Engineer: The target is the transcription regulator PadR N-terminal domain-containing protein from Phytohabitans suffuscus: MPHNPGRLVLTLTMAKVLRPFLEEPCAPRYGAELIKKTGIPSGTMYPLLKQLRRAGYVESWKEDVDASDAKRPVRTMYLITALGRREAHQQLTELFAQILPRPNPPTVTDPGGILGGA

The starting nanobody, numbered sequentially along its chain, is: QVQLQESGGGLVQPGGSLTLSCAASGYTSSLGVTGWFRQAPGKENEGVAAIDTFGGLTTYADSVKGRFTISRDNAKDTVYLRMNSLKPEDTAIYYCASSRFLSTSRSLYRYWGQGTQVTVSS

A model of the two together, with the target as the first chain:
């Protein structure tokens, strides 16, 4: 096990919160959008976002909307950081390496340099 | 304090190539992302490309996809923008900037270089 006492270990539910950002890492999202996309209810979503933010895996800010255009409440926007994306990739890769079958079936090298399973 | 210095700008003919460099001093790559932006006369500053300096993931503006390539050399704390198939509309002052976010949105970038001029002229 890696000895990293400041590292937040991602749960499956935290990974689900991060998935919209892993799919589109440049797209900020607000909390209601994340709830809708993930199916995680608000009572669970916002504590998870707080944990992720404290770990530096996501950040948040208030929308920069002009008060004259405010037909709705100002939303809190969230975005995955470079650290969060790196940690998600590393931790999920490590988990998959422990669970899924290895992509290393017996192979025979062809004269053309193509590795094939037949 | 992040310090960024662009270099490699110049005059180039349409269809030509040019490579820009962004050198970061000290711990500037600790934010994790370097982006390139450009501003043509009379136009708004627009994002061009960005790279996650740890993982190498990139994003590009649609106007430069397939023509520009962003890359990094972490040993030199330097990020490069290779610009191929240059067009007159690519003429601008090019800036590098640093952020915690992989994005072409200028509002997410905290530290900025001073800029280097690229001129594409027939």
């Amino acid at each position: 096990m890696p000895h990293n006492p400041g590292r937040l270990v991602l749960t499956l539910t935290m990974a689900k919160v991060l998935r919209p950002f892993l799919e589109e890492p440049c797209a900020p999202r607000y909390g209601a959008e994340l709830i809708k996309k993930t199916g995680i209810p608000s009572g669970t979503m916002y504590p998870l976002l707080k944990q992720l933010r404290r770990a530096g895996y996501v950040e948040s800010w208030k929308e920069d909307v002009d008060a004259s255009d405010a037909k709705r409440p100002v939303r809190t926007m969230y975005l995955i950081t470079a650290l969060g994306r790196r940690e998600a990739h590393q931790q999920l890769t490590e988990l998959f390496a422990q669970i899924l079958p290895r992509p290393n079936p017996p192979t025979v090298t062809d004269p053309g340099g193509i590795l094939g399973g037949a | 304090q992040v310090q960024l210095q662009e270099s490699g700008g110049g005059l180039v003919q349409p269809g030509g190539s040019l490579t820009l460099s962004c050198a970061a001093s000290g711990y500037t790559s600790s934010l994790g992302v370097t982006g390139w932006f450009r501003q043509a006369p009379g136009k708004e500053n627009e994002g061009v490309a960005a790279i996650d300096t740890f993982g190498g993931l990139t994003t590009y503006a649609d106007s430069v996809k397939g023509r520009f390539t962003i890359s990094r050399d972490n040993a030199k704390d330097t990020v490069y923008l290779r610009m191929n198939s240059l067009k007159p509309e690519d003429t601008a002052i090019y800036y590098c900037a640093s952020s915690r976010f992989l994005s072409t949105s200028r509002s997410l970038y905290r530290y900025w270089g001073q800029g280097t001029q690229v001129t594409v002229s027939s």

Analyst: Every structure and effect on binding here is a computer prediction, not a measurement.

Engineer: What happens if the binder takes R to N at position 100, L to F at 102 and L to A at 108?

Analyst: That mutant comes out far behind the starting design in the prediction. In the binder's CDR3 loop, R100 originally forms a salt bridge with target E59 and a backbone hydrogen bond with target A82, while L102 rests against target C26 and L108 against target W61. The mutant has no reliable placement. Losing the charge pair is a plausible cause, but the changes cannot be separated.

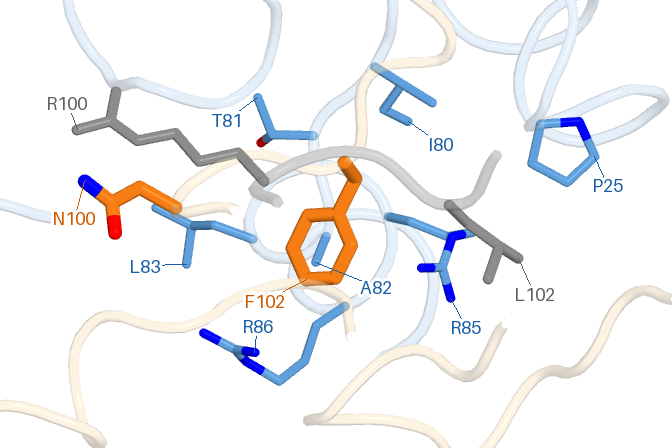
L to F at 102 and R to N at 100 are overlaid on the earlier pose near target P25, T81, A82 and R85, with old side chains gray, new ones orange and target residues blue. Throughout, dashed lines are the polar contacts of just the one model drawn; only those that persist from model to model count as bonds in the text.

Engineer: How about S to T at position 103?

Analyst: It comes out behind in the prediction, so the starting design remains the baseline. Serine and threonine at this CDR3 position both just graze target C26. Threonine adds a methyl group, but the contacts don't explain the setback.

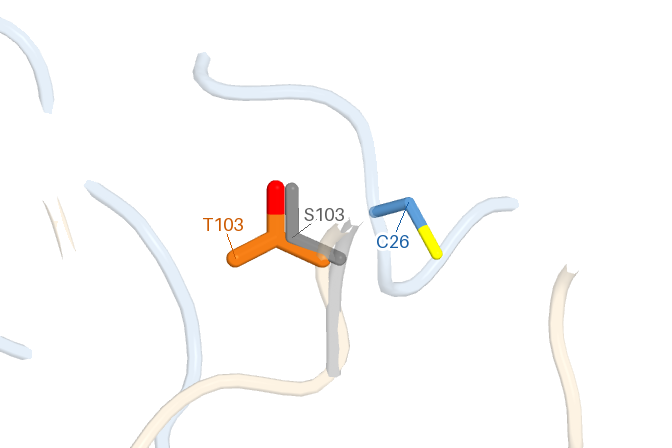
S to T at 103 is shown beside target C26.

Engineer: And G to S at position 55?

Analyst: The prediction puts it behind the baseline. Binder G55, in CDR2, has no lasting contact with the target, and serine only brushes target R85. Glycine allows backbone shapes that other residues find costly, so the loop may need that freedom.

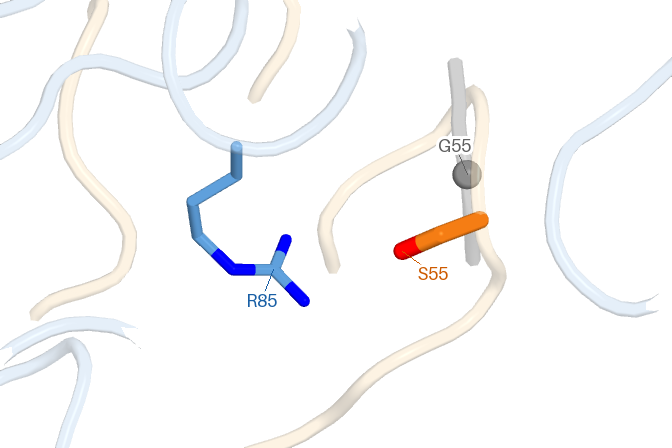
G to S at 55 is shown with target R85.

Engineer: What does F to W at position 54 do?

Analyst: It comes out ahead in the prediction and becomes the baseline. Binder F54, in CDR2, lies against R86 on a target helix. Tryptophan keeps that contact and reaches H89 and Q90, a turn further along. Its broader ring system probably helps by covering more of the helix, and aromatic faces pair well with arginine and histidine.

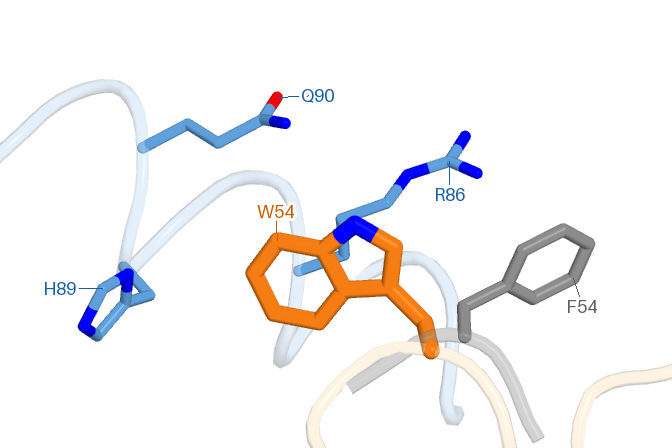
F to W at 54 is shown with target R86, H89 and Q90.

Engineer: With W54 in place, what about S to D at position 103?

Analyst: This mutant comes out far behind in the prediction. Binder S103 only skims target C26, yet with aspartate the complex has no dependable arrangement. A charge may be hard to accommodate at this edge of the interface, though the contacts don't establish that.

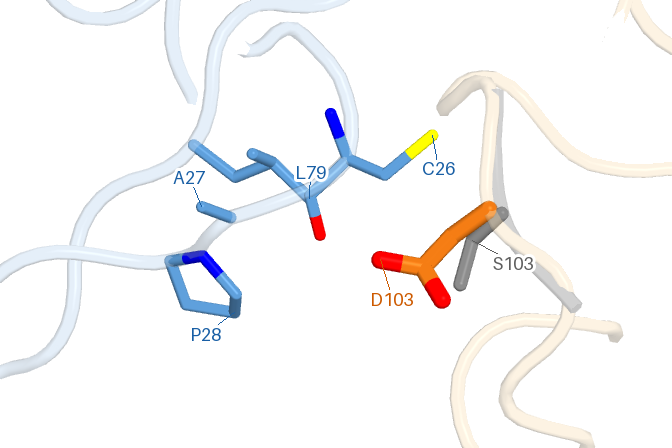
S to D at 103 is overlaid on the earlier pose near target C26, A27, P28 and L79.

Engineer: Suppose we combine D to R at position 52, R to L at 100 and S to L at 103.

Analyst: The prediction leaves that far behind the baseline. Binder D52, in CDR2, normally forms a salt bridge with target R85, and binder R100 forms one with target E59 while leaning on T81. The changes set a positive charge opposite R85, remove the partner of E59 and enlarge the side chain near target C26. No convincing pose emerges, and no single change can be blamed.

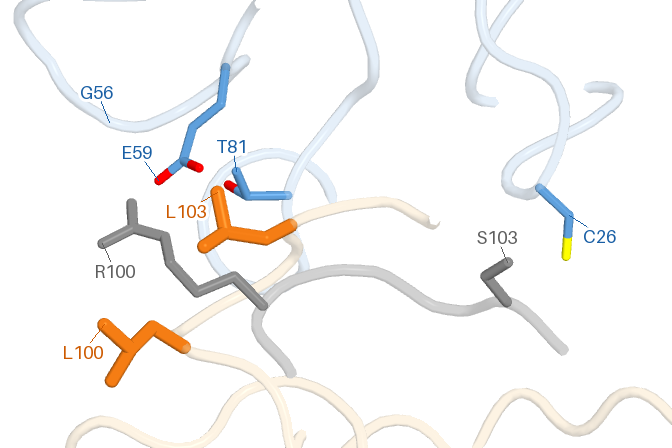
R to L at 100 and S to L at 103 are overlaid on the earlier pose near target C26, G56, E59 and T81.

Engineer: What about just D to Q at position 52?

Analyst: It comes out far behind in the prediction, with no trustworthy placement. Glutamine can form hydrogen bonds, but it is longer than aspartate and neutral, so it cannot replace the salt bridge to target R85. That suggests polarity alone is not enough here.

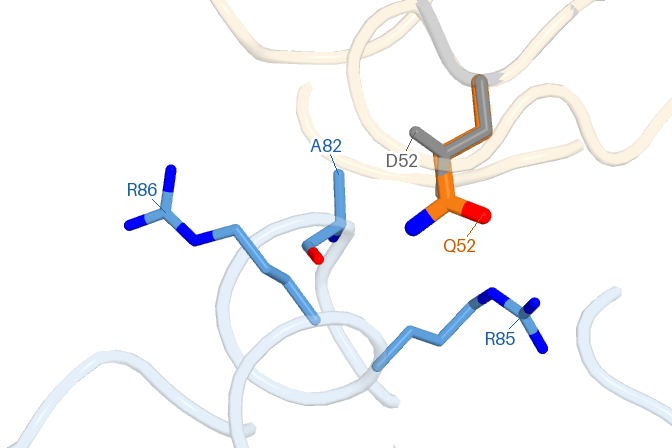
D to Q at 52 is overlaid on the earlier pose near target A82, R85 and R86.

Engineer: How does S to L at position 105 fare?

Analyst: In the prediction it comes out behind the baseline. Binder S105, in CDR3, makes no consistent target contact, and leucine merely grazes target P28. In this setting, the greasy side chain seems to find little surface to bury itself against.

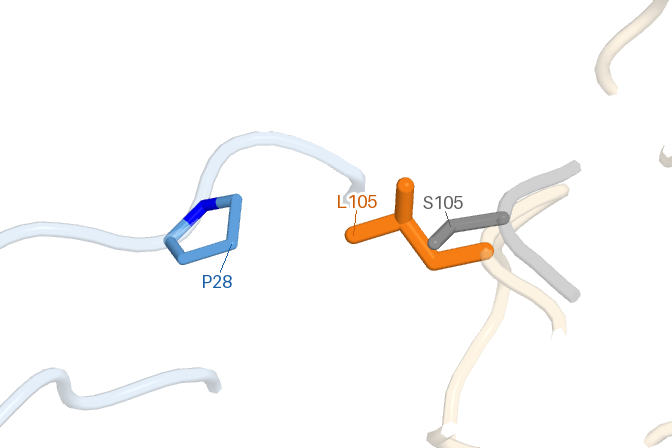
S to L at 105 is shown with target P28.

Engineer: What if we make L to I at position 57, F to S at 101 and L to S at 108?

Analyst: That mutant comes out far behind in the prediction, and its position on the target is uncertain. In the baseline, binder L57 in CDR2 lies against target R85. Binder F101 in CDR3 covers target E59, W61, L79, I80 and T81, mostly strand residues, and binder L108 also meets W61. The serines strip nonpolar surface from that patch, a likely cost, although the reshaping at 57 could contribute.

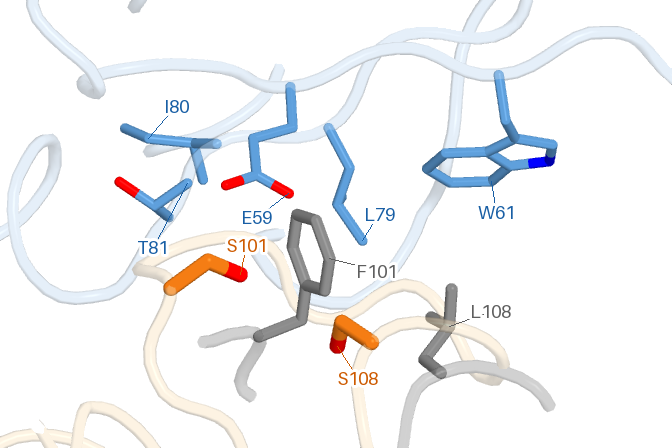
F to S at 101 and L to S at 108 are overlaid on the earlier pose near target E59, W61, L79, I80 and T81.

Engineer: And T to I at position 53?

Analyst: It comes out about level in the prediction, so the baseline keeps threonine. Neither side chain at this CDR2 position engages the target consistently, which may be why swapping a hydroxyl for more hydrocarbon matters so little.

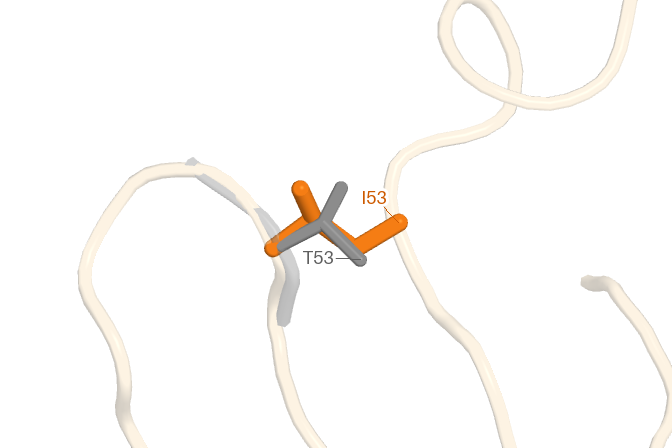
T to I at 53 is shown, with no target residue near enough to draw.

Engineer: What does R to Y at position 100 give?

Analyst: A mutant that comes out far behind in the prediction. Binder R100 reaches target E59 with its charge, lies along T81 and bonds to A82 through its backbone. Tyrosine could in principle keep the backbone bond, but it has no positive charge, and no reliable pose remains. Arginine's charge and flexible reach therefore seem important.

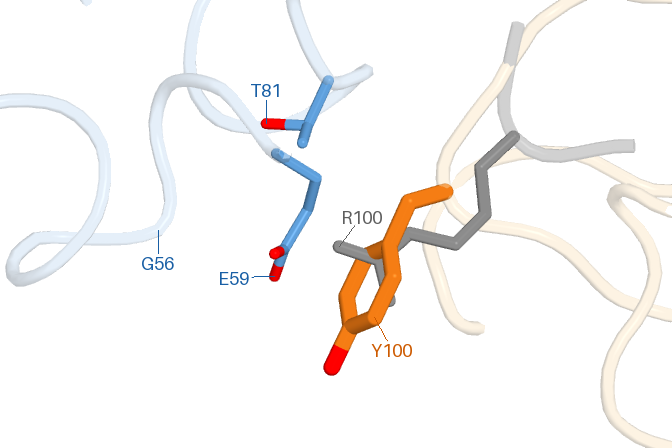
R to Y at 100 is shown with target G56, E59 and T81.

Engineer: How about L to N at position 57?

Analyst: The prediction places it far behind, without a credible docked arrangement. Binder L57 offers a nonpolar surface to target R85, whose long side chain has a hydrocarbon stem. Asparagine is similar in size but polar, so this contact probably depends on hydrophobic packing.

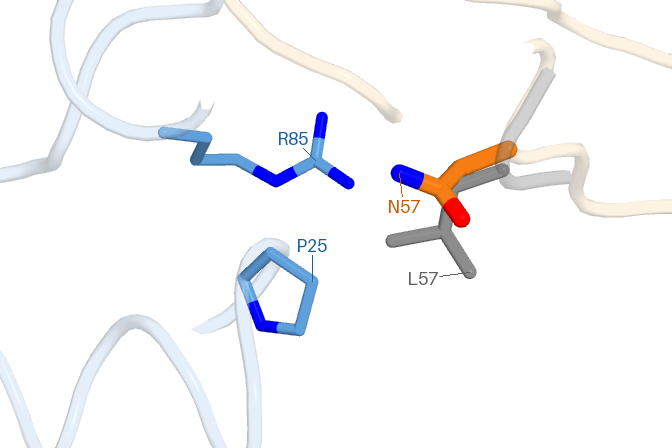
L to N at 57 is shown with target P25 and R85.

Engineer: And D to G at position 52?

Analyst: It comes out far behind in the prediction. Glycine removes the side chain that pairs with target R85, and the complex has no dependable pose. Since both glutamine and glycine fare badly alone, the missing negative charge is the simplest shared explanation.

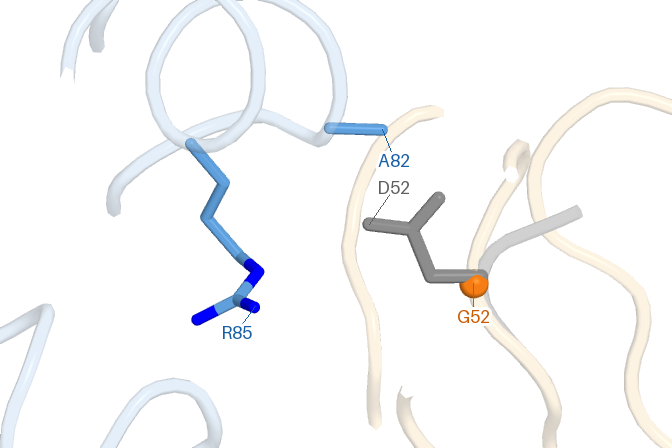
D to G at 52 is overlaid on the earlier pose near target A82 and R85.

Engineer: What about D to Y at position 52, L to F at 57 and F to Y at 101?

Analyst: Together they come out far behind in the prediction, with no clear placement. The changes remove the salt bridge to target R85, put bulky rings where binder D52 and L57 meet it, and add a hydroxyl to the ring covering the patch around target L79. Losing D52 could be enough, so this says little about the other changes.

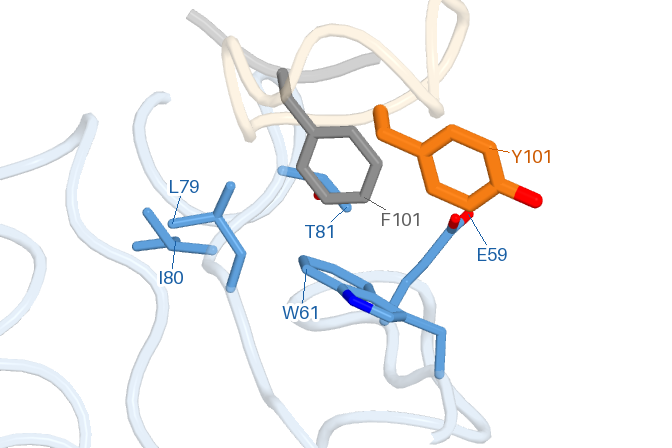
F to Y at 101 is overlaid on the earlier pose near target E59, W61, L79, I80 and T81.

Engineer: What about F to V at position 101, S to T at 103 and S to L at 105?

Analyst: This mutant comes out far ahead in the prediction, and all three changes enter the baseline. Binder V101 keeps phenylalanine's contacts with target E59, L79 and T81 but gives up W61 and I80. Binder L105 now rests against W61, where serine had no contact. Binder T103 lightly touches target L79, whereas serine grazed C26.

The changes at 103 and 105 each fell behind alone, so context appears to matter. Perhaps the smaller valine lets CDR3 settle differently and frees part of W61 for leucine. Valine has no mutant of its own, however, so the credit belongs to the combination.

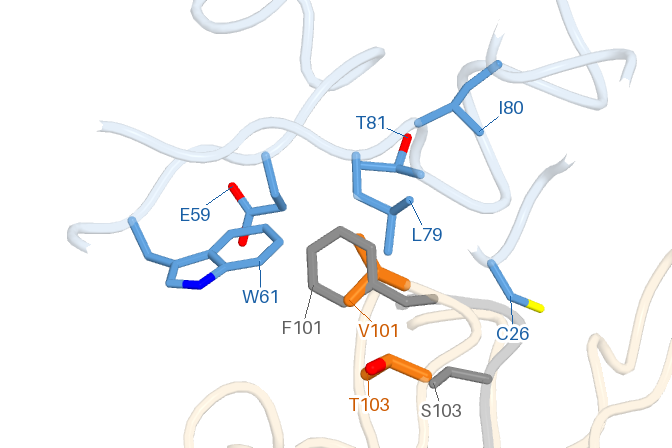
F to V at 101 and S to T at 103 are shown with target C26, E59, W61, L79, I80 and T81.

Engineer: From there, what do W to E at position 54, L to Y at 57 and L to V at 102 do?

Analyst: They come out behind the baseline in the prediction. Binder E54 stays against target R86 and gains a salt bridge with it, but loses tryptophan's contact with H89. Binder Y57 keeps leucine's contacts with target P25 and R85 and adds C26. Binder V102 only skims P25 and C26, where leucine sat firmly against C26. The salt bridge from binder D52 to target R85 also disappears. The new contacts apparently don't repay those losses, though the cost cannot be assigned to one change.

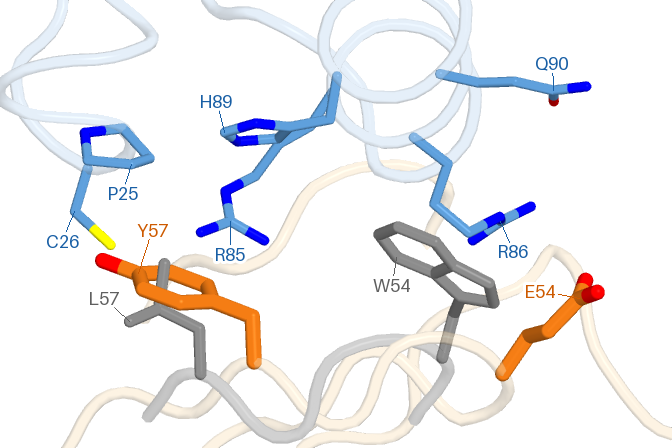
L to Y at 57 and W to E at 54 are shown with target P25, C26, R85, R86, H89 and Q90.

Engineer: And L to V at position 57, T to S at 59 and V to W at 101?

Analyst: In the prediction that mutant comes out far behind, with no reliable pose. Binder L57 and T59, both in CDR2, shrink where they met target P25, R85 and C26. Tryptophan meanwhile adds bulk where binder V101 fitted against target E59, L79 and T81. Lost packing, crowding or both could be responsible.

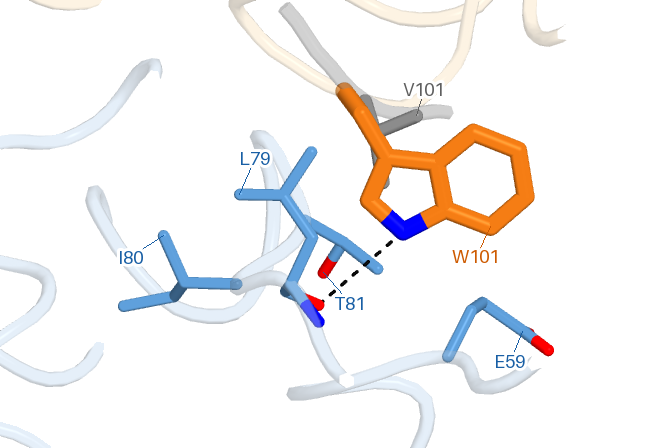
V to W at 101 is shown with target E59, L79, I80 and T81.

Engineer: Which design is best overall?

Analyst: The one with F to W at 54, F to V at 101, S to T at 103 and S to L at 105. It comes out far ahead of the start in the prediction, with a confidently modelled interface. Its sequence is: QVQLQESGGGLVQPGGSLTLSCAASGYTSSLGVTGWFRQAPGKENEGVAAIDTWGGLTTYADSVKGRFTISRDNAKDTVYLRMNSLKPEDTAIYYCASSRVLTTLRSLYRYWGQGTQVTVSS

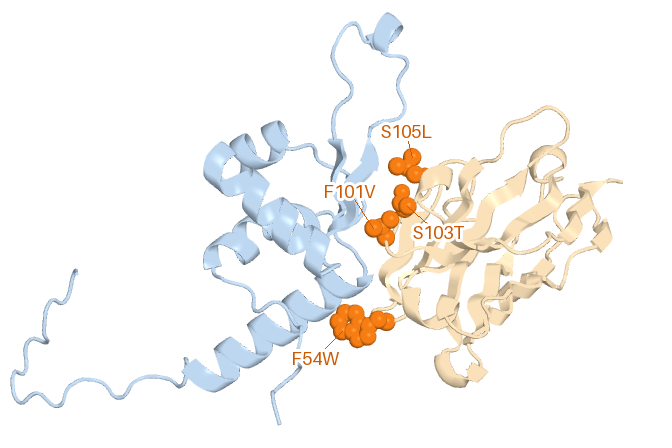
The final complex is shown with the target pale blue, the binder pale orange and side chains that differ from the start as orange spheres.

Engineer: What does this target want from a binder?

Analyst: The predictions favor a pair of salt bridges, from binder D52 to target R85 and from binder R100 to target E59, with R100 also bonding to target A82 through its backbone. Around them, they favor a broad aromatic at binder 54 against target R86 and H89, leucine at binder 57 against target P25 and R85, and binder T59 and L102 against target C26. On the target's strands, they favor compact binder V101 together with T103 and L105, with L105 and L108 sharing target W61.

They argue against losing either salt bridge, putting asparagine at binder 57 or aspartate at 103, replacing G55 with serine, and making the favored changes at 103 or 105 in isolation.